The target was a bacterial flavoprotein domain-containing protein.

Target sequence: MLQSKNILLGVSGGIAVYKAAALTSKLVQAGANVRVIMTESAREFVSPLTFQALSRHEVYVDTFKENNPKVIAHIDVADWADLILVAPATAHTIGKMAGGLADDMLTTTLLASTAPVWVAPAMNVHMYDHPAVKRNIRTLYEDGYRFIEPSEGYLACGYITLKRAIRRA

Starting nanobody, numbered sequentially along the chain: EVQLVESGGGQVETGGSLRLSCQASGSTSGIFMIAWFRQRPGKEREFVATILLEGGLTTYGSSVKGRFTISRDNAKSTVYLQMNSLKPEDTAVYYCYAQAPGRHSWGQGTQVTVSS

Predicted starting complex, target first:
């Protein structure tokens, strides 16, 4: 049941970024309030204008290195979210999350939030099978992060709607 | 490169209708989203409507919802914007926008003028 839920969608780079567009649209149509954070690499694949149009909200991008002016913005977004979904999540982003790095708005917001976090990995099979990636995924799982398999995502209850939205992306 | 050509603009009275067309040519494979934006005099370019080609999912700006309809002709690489119940506030240059992985393109725009 996603109606009136505040969903923060973190979009990291890779060829799967375009699937997040369909996901955004489905979440909005399901009645969710969606805000999008894009990593710098994600913007190489899809313009922020695409996600601004689909979510009907300004997209958060990290265009400056001045972290102090943005500290309040990421705290506000972290407190706003009922659920955070990182989709697609690249091996690079997963590694930063597992290491506790906060060098962009997405990772800073993740460290500041107490909301449930779901991660949808998107990488080729050799990267996914790499011992370093498996260790990072295990670390996040032990830290309480939930994972969505690349071909399916789901949340029970209000989760069923998110599963349908992710699967159709 | 993707080339986008808009057509169908013009002058119309308040309450009238116009249909804009956007035809994509060139390297069109991979385009997954086509949208309309507009720029009103003295304003920033703003979102009007979008269609995701793979599911046909549509989204509209709040100022045009219920009056404008975006659609696609699968037999042609053409996306349409049907504009009904036009108001003077709809006067703008309307731009077509296409997004593919790693690249995007804008059309040159078509003028729509809605007179009292």
């Amino acid at each position: 049941m996603l109606q009136s839920k505040n969903i923060l969608l973190g979009v990291s780079g890779g060829i799967a970024v375009y699937k997040a567009a369909a996901l955004t649209s489905k979440l909005v149509q399901a009645g969710a309030n969606v805000r999008v954070i894009m990593t710098e690499s994600a913007r190489e694949f899809v313009s922020p204008l695409t996600f601004q149009a689909l979510s009907r909200h300004e997209v958060y991008v990290d265009t400056f290195k001045e972290n102090n002016p943005k500290v309040i913005a990421h705290i506000d977004v972290a407190d706003w979210a009922d659920l955070i979904l990182v989709a697609p999540a690249t091996a690079h982003t997963i590694g930063k999350m597992a290491g506790g790095l906060a060098d962009d708005m997405l990772t800073t917001t993740l460290l500041a939030s107490t909301a449930p976090v779901w991660v949808a990995p998107a990488m080729n099979v050799h990267m996914y099978d790499h011992p370093a990636v498996k260790r990072n995924i295990r670390t996040l799982y032990e830290d309480g992060y939930r994972f969505i398999e690349p071909s399916e995502g789901y949340l029970a209850c209000g989760y069923i709607t998110l599963k349908r939205a992710i699967r159709r992306a | 490169e993707v080339q986008l050509v808009e057509s169908g603009g013009g002058q119309v009275e308040t309450g009238g209708s116009l249909r804009l067309s956007c035809q994509a040519s060139g390297s069109t494979s991979g385009i997954f989203m086509i949208a309309w934006f507009r720029q009103r005099p003295g304003k920033e370019r703003e979102f009007v409507a979008t269609i995701l080609l793979e599911g046909g999912l549509t989204t509209y700006g709040s100022s045009v919802k219920g009056r404008f309809t975006i659609s696609r002709d699968n037999a042609k690489s053409t996306v349409y914007l049907q504009m009904n119940s036009l108001k003077p506030e709809d006067t703008a240059v309307y731009y077509c926008y296409a997004q593919a992985p790693g690249r995007h393109s804008w059309g040159q725009g078509t003028q729509v003028t809605v007179s009292s």

All structures and binding changes described here were computed, and none was checked by experiment.

## Variant 1: position 32

Replacing Phe32 with Leu in CDR1 was predicted to be very harmful. In the starting design, which served as the reference, the phenyl ring lay against the target's Tyr18 and Val46. With leucine, the nanobody could not be placed reliably. Since both residues are hydrophobic, the site probably depended on the ring's size or flat shape.

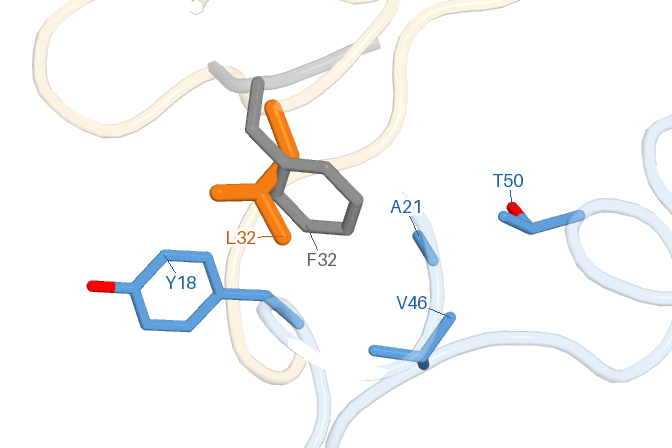
Phe32 to Leu, laid onto the reference pose near target Tyr18, Ala21, Val46 and Thr50, with the old side chain gray, the new one orange and target residues blue. Only one of the repeated predictions is pictured each time, with dashes for its possible hydrogen bonds; the text counts only contacts that most of the models share.

## Variant 2: positions 57 and 99

Leu57 to Ser in CDR2, together with Gln99 to Ile in CDR3, greatly reduced predicted binding. Leu57 had rested on the target's Lys26. Gln99 had touched Val46 and formed hydrogen bonds to Thr50 and the Ser47 backbone, which an isoleucine side chain cannot make. No dependable complex emerged, and either replacement could have been responsible.

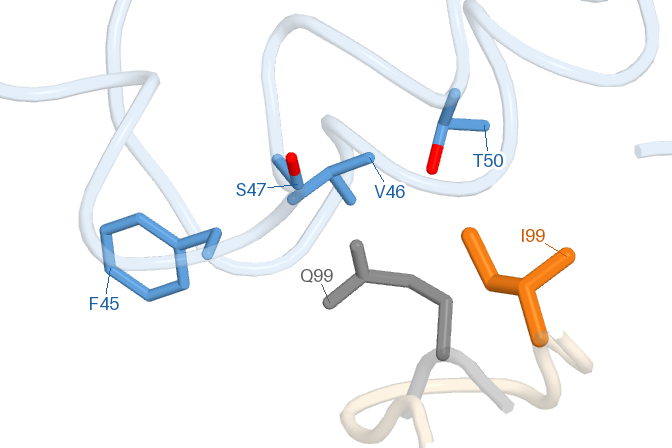
Gln99 to Ile, with target Phe45, Val46, Ser47 and Thr50.

## Variant 3: position 101

Pro101 to Gly in CDR3 was predicted to diminish binding sharply. Proline had only grazed the target's Tyr18 and Phe45, yet without it the binding mode became uncertain. Glycine offers no side chain and gives the backbone much more freedom, so it may have loosened the loop while removing a little nonpolar contact.

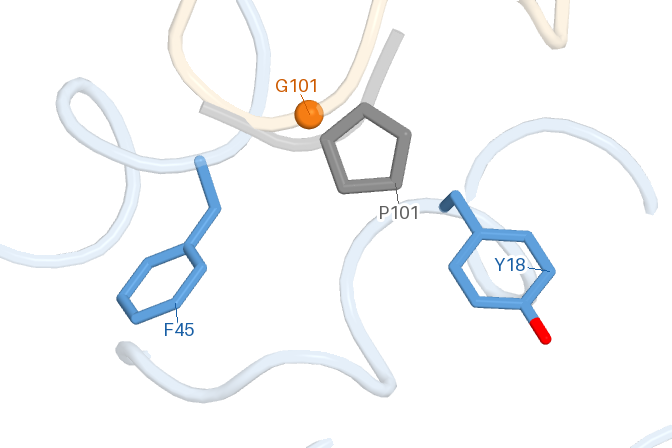
Pro101 to Gly, with target Tyr18 and Phe45.

## Variant 4: position 104

With His104 to Asn in CDR3, predicted binding was essentially unchanged. Both side chains merely brushed the target's Ser47, suggesting a peripheral position. The nanobody's Phe37 and Tyr97 gained contact with target Leu49, but this brought no evident benefit, and the replacement was not kept.

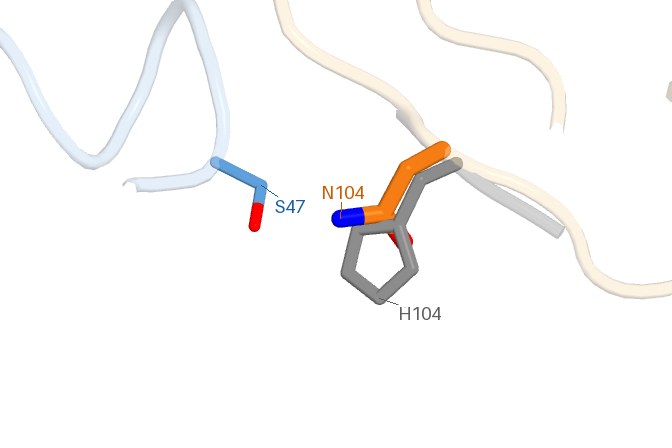
His104 to Asn, with target Ser47.

## Variant 5: positions 32 and 101

Combining Phe32 to Tyr with Pro101 to Tyr was predicted to be strongly harmful. Both original residues adjoined the target's Tyr18, and the variant had no trustworthy pose. An added hydroxyl at 32 or a bulky ring at 101 could have crowded this patch, but the two effects could not be separated.

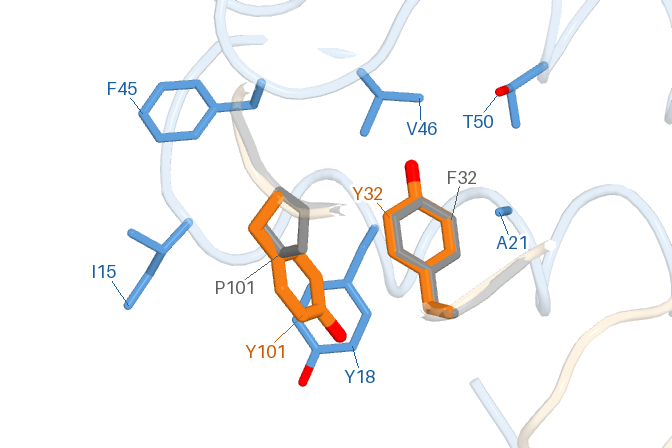
Phe32 to Tyr and Pro101 to Tyr, laid onto the reference pose near target Ile15, Tyr18, Ala21, Phe45, Val46 and Thr50.

## Variant 6: position 59

Thr59 to Ala in CDR2 left predicted binding much reduced. Threonine had leaned on Arg56, in a target loop, and the alanine variant could not be positioned with confidence. Losing the hydroxyl and methyl groups may have removed support at this edge, although that contact alone hardly explained so large an effect.

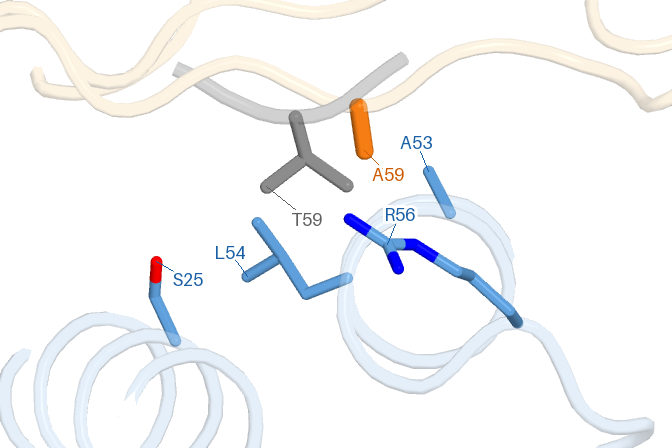
Thr59 to Ala, with target Ser25, Ala53, Leu54 and Arg56.

## Variant 7: positions 32 and 101

Phe32 to Leu, paired with Pro101 to Arg, was predicted to diminish binding greatly. The ring that had met the target's Tyr18 and Val46 was gone, and no convincing complex formed in the model. Leu32 alone had already been very harmful, so the result showed only that arginine did not rescue it.

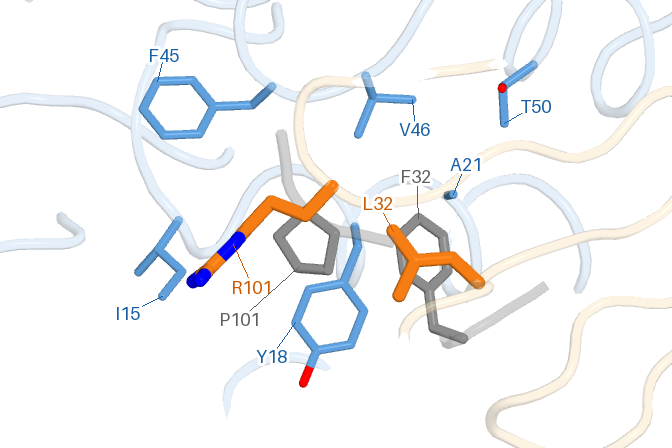
Phe32 to Leu and Pro101 to Arg, with target Ile15, Tyr18, Ala21, Phe45, Val46 and Thr50.

## Variant 8: positions 100 and 102

Predicted binding was reduced by Ala100 to Leu and Gly102 to Arg, both in CDR3. Ala100 had made glancing contact with the target's Phe45, while Gly102 had formed a backbone-to-backbone hydrogen bond with it. Two larger side chains may have disturbed this close approach, but the pose was too uncertain to tell. The starting design remained the reference.

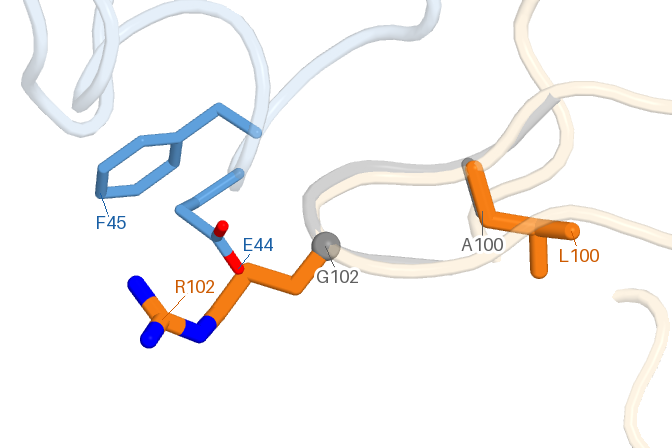
Ala100 to Leu and Gly102 to Arg, with target Glu44 and Phe45.

## Variant 9: position 101

Pro101 to Ile was predicted to boost binding greatly. Where proline had skimmed the target's Tyr18 and Phe45, isoleucine nestled against Ile15 and Tyr18 on a target helix. Its branched hydrocarbon probably covered nonpolar surface that proline could not reach. It also restricts the backbone more than glycine does, which fitted the result of variant 3.

Elsewhere, the nanobody's Tyr97 lost its hydrogen bond to target Ser47 and, along with Phe37, gained contact with Leu49. The same Leu49 contacts had appeared without benefit in variant 4, so the packing of Ile101 was the likelier explanation. This variant became the reference.

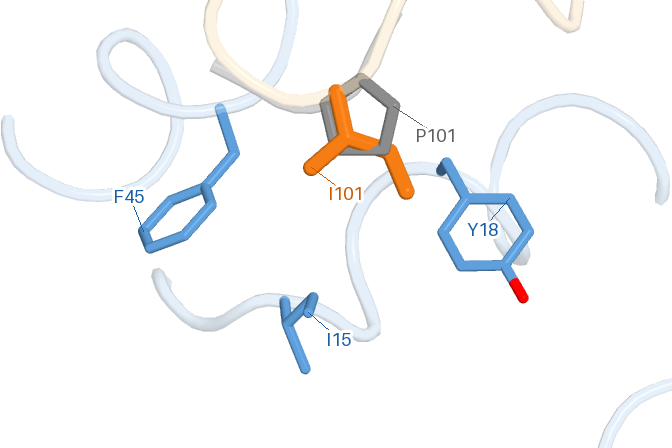
Pro101 to Ile, with target Ile15, Tyr18 and Phe45.

## Variant 10: position 57

Leu57 to Ile in CDR2 reduced predicted binding. In the new reference, leucine spanned Ser25 and Lys26 on a target helix, whereas isoleucine retained only Lys26. The two residues are the same size, but isoleucine branches closer to the backbone, a shape that apparently fitted this surface less well.

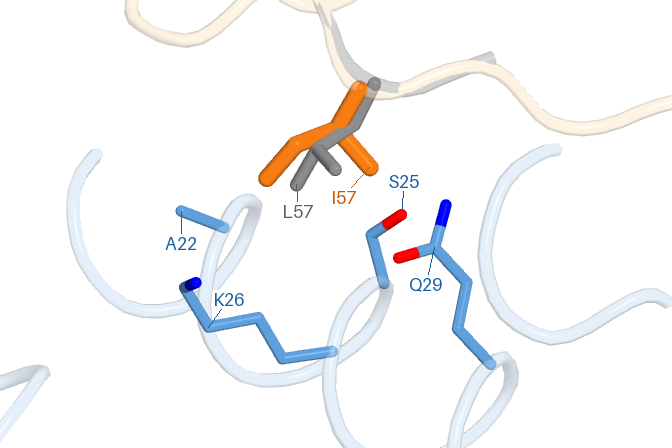
Leu57 to Ile, with target Ala22, Ser25, Lys26 and Gln29.

## Variant 11: position 33

The CDR1 replacement Met33 to Leu was predicted to be harmful. Methionine had rested against the target's Thr50. Leucine met Leu54 instead, and the nanobody's Leu52 lost its own contact with that residue. The slender, flexible methionine probably reached Thr50 without disturbing its neighbors in a way that branched leucine could not.

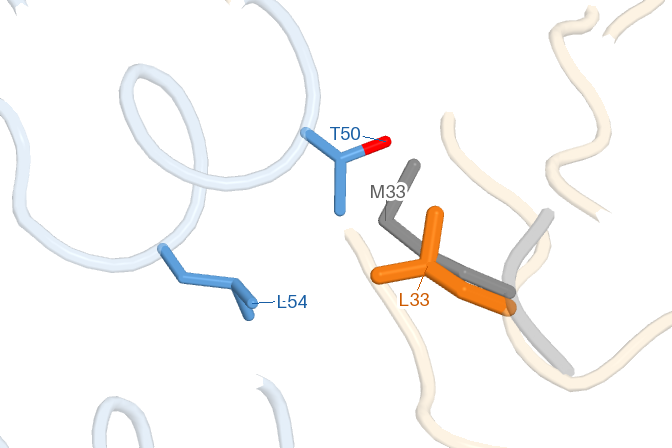
Met33 to Leu, with target Thr50 and Leu54.

## Variant 12: positions 32 and 101

Predicted binding fell steeply with Phe32 to Tyr and Ile101 to Ser. In the reference, Phe32 covered the target's Tyr18, Ala21 and Val46, and Ile101 covered Ile15 and Tyr18. The variant had no well-defined placement. Both replacements brought hydroxyls to a largely nonpolar patch, and serine also gave up bulk, but neither was tested alone.

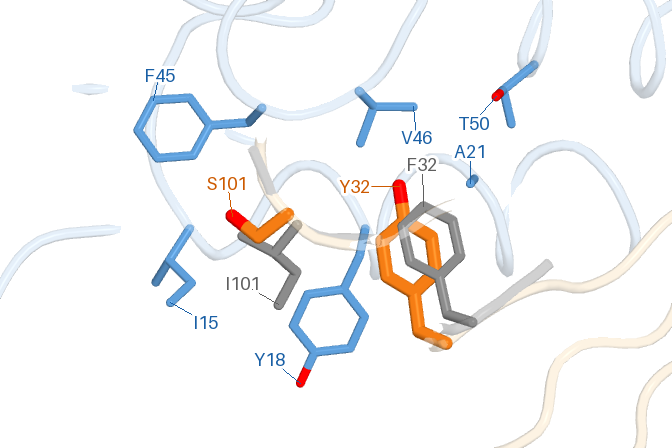
Phe32 to Tyr and Ile101 to Ser, with target Ile15, Tyr18, Ala21, Phe45, Val46 and Thr50.

## Variant 13: position 97

Tyr97 to Thr, at the base of CDR3, was predicted to be severely harmful. The tyrosine ring had lain against the target's Leu49, and with threonine the modelled complex was unreliable. The reference already lacked the hydrogen bond from Tyr97 to Ser47, so the loss more plausibly reflected the ring's packing or its support of the loop.

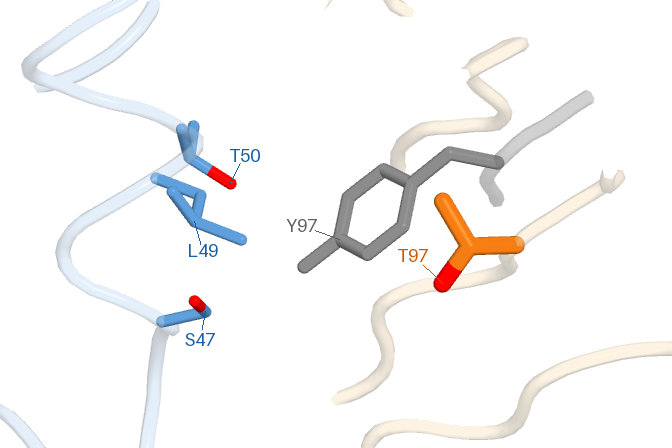
Tyr97 to Thr, with target Ser47, Leu49 and Thr50.

## Variant 14: positions 57 and 59

Leu57 to Ala and Thr59 to Ala together were predicted to diminish binding. Packing against the target's Ser25, Lys26 and Arg56 gave way to faint contacts, from Ala57 to Ser25 and Gln29 and from Ala59 to Ala53. The backbone of nanobody Thr58 also lost a hydrogen bond to Gln29. Nanobody Tyr97 regained its bond to target Ser47, and Gln99 packed there, but this apparently did not offset the thinner CDR2 surface.

The penalty was milder than for Ala59 alone in variant 6, perhaps because Ile101 now helped hold the complex together.

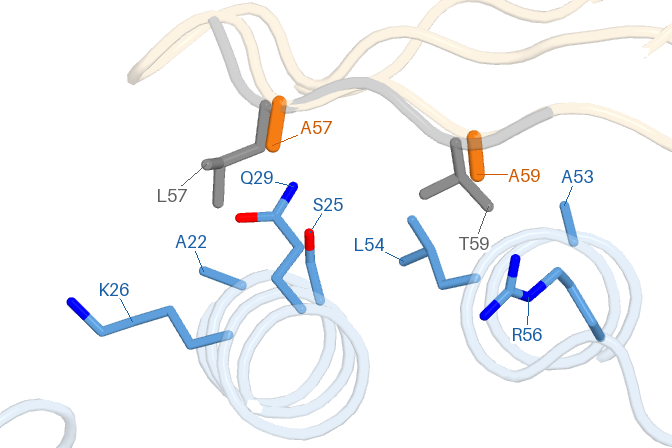
Leu57 to Ala and Thr59 to Ala, with target Ala22, Ser25, Lys26, Gln29, Ala53, Leu54 and Arg56.

## Variant 15: positions 57 and 101

With Leu57 to Ile and Ile101 to Arg, predicted binding was greatly reduced. The original residues had covered the target's Ser25 and Lys26, and Ile15 and Tyr18, respectively, and the variant found no credible pose. Ile57 alone had cost less on the same reference, which implicated arginine in the additional loss. Its long, charged side chain was probably a poor match for the nonpolar site.

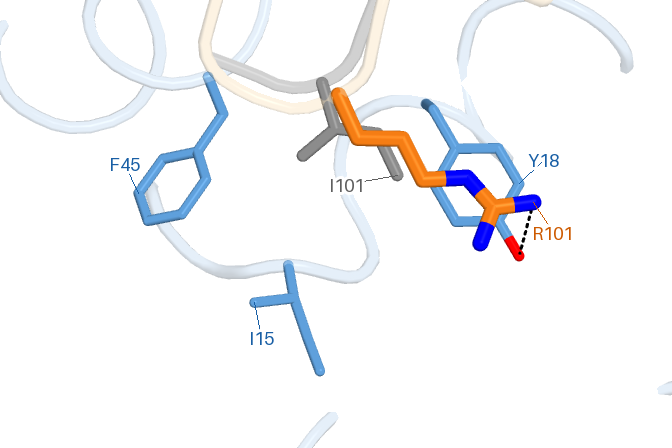
Ile101 to Arg, with target Ile15, Tyr18 and Phe45.

## Variant 16: positions 55 and 99

Gly55 to Glu in CDR2 and Gln99 to Glu in CDR3 together improved predicted binding. Gly55 had made no consistent contact, whereas Glu55 lay against the target's Ala22, which nanobody Leu57 now reached as well. Glu99 preserved glutamine's contact with Val46 and its hydrogen bonds to Thr50 and the Ser47 backbone. It added packing and a further hydrogen bond at Ser47, and nanobody Tyr97 also bonded to that serine again.

A carboxylate is a good acceptor for hydroxyl and backbone NH groups, which may explain its fit here. Neither replacement was tested alone, so the gain belonged to the pair. Both were carried into the new reference.

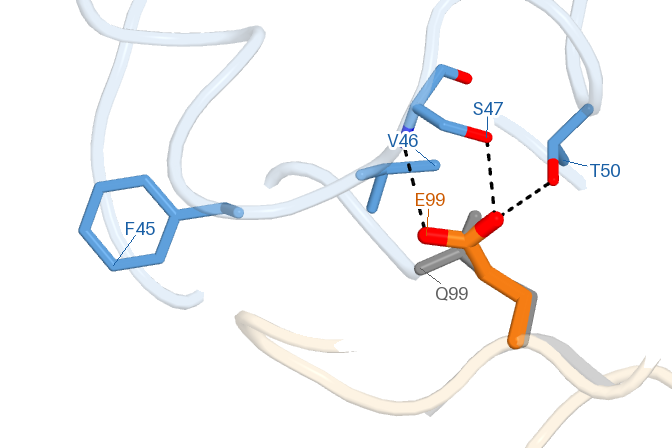
Gln99 to Glu, with target Phe45, Val46, Ser47 and Thr50.

## Variant 17: position 102

Gly102 to Arg in CDR3 was predicted to be harmless, leaving binding about the same. Arginine kept the backbone hydrogen bond to the target's Phe45 and added side-chain packing there, without clear benefit, so it was not retained. This tolerance cast suspicion on Leu100 in variant 8, although the reference had changed in between.

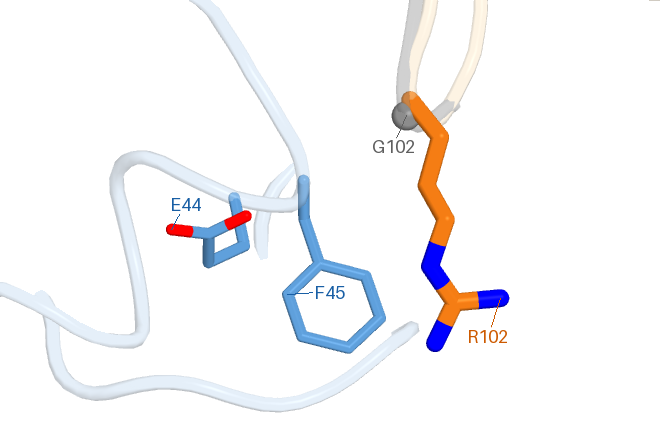
Gly102 to Arg, with target Glu44 and Phe45.

## The resulting design and its lessons

The best design was variant 16, which carried Gly55 to Glu, Gln99 to Glu and Pro101 to Ile. Its predicted binding was greatly improved over the start, and its interface was modelled with confidence.

Final sequence: EVQLVESGGGQVETGGSLRLSCQASGSTSGIFMIAWFRQRPGKEREFVATILLEEGLTTYGSSVKGRFTISRDNAKSTVYLQMNSLKPEDTAVYYCYAEAIGRHSWGQGTQVTVSS

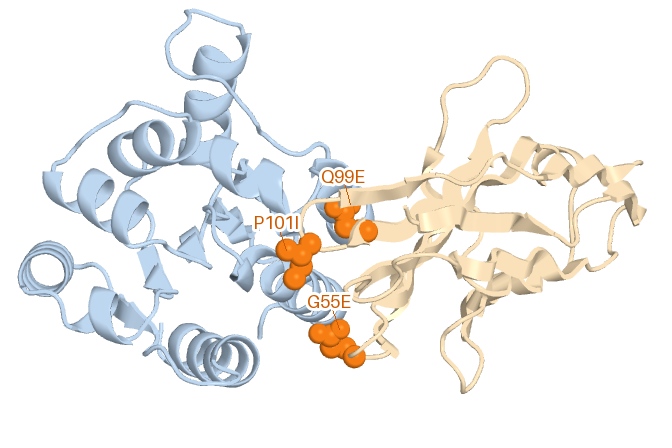
The final complex, with the target pale blue, the nanobody pale orange and the side chains that differ from the start as orange spheres.

The predictions favored well-fitted hydrophobic side chains around the target's Tyr18: phenylalanine at nanobody position 32, also reaching Val46, and isoleucine at 101, also reaching Ile15. They favored methionine at 33 against Thr50 and tyrosine at 97 against Leu49. In CDR2, they favored leucine at 57 along Ala22, Ser25 and Lys26, and threonine at 59, which finally rested on Leu54. The untested Phe37, Phe47, Leu52 and Trp106 supplied further nonpolar contact.

At the target's Ser47 and Thr50, the predictions favored hydrogen bonding, supplied by Glu99 in a design that also placed Glu55 against Ala22. Backbone bonds joined nanobody Gly102 to target Phe45 and nanobody Thr58 to target Gln29, while positions 102 and 104 each tolerated a different side chain.

The predictions argued against shrinking residues 59 or 97, against glycine and probably arginine at 101, and against treating hydrophobic residues as interchangeable. Even conservative replacements at 32, 33 and 57 reduced predicted binding, suggesting that this target needed the shape of each side chain matched as well as its chemistry.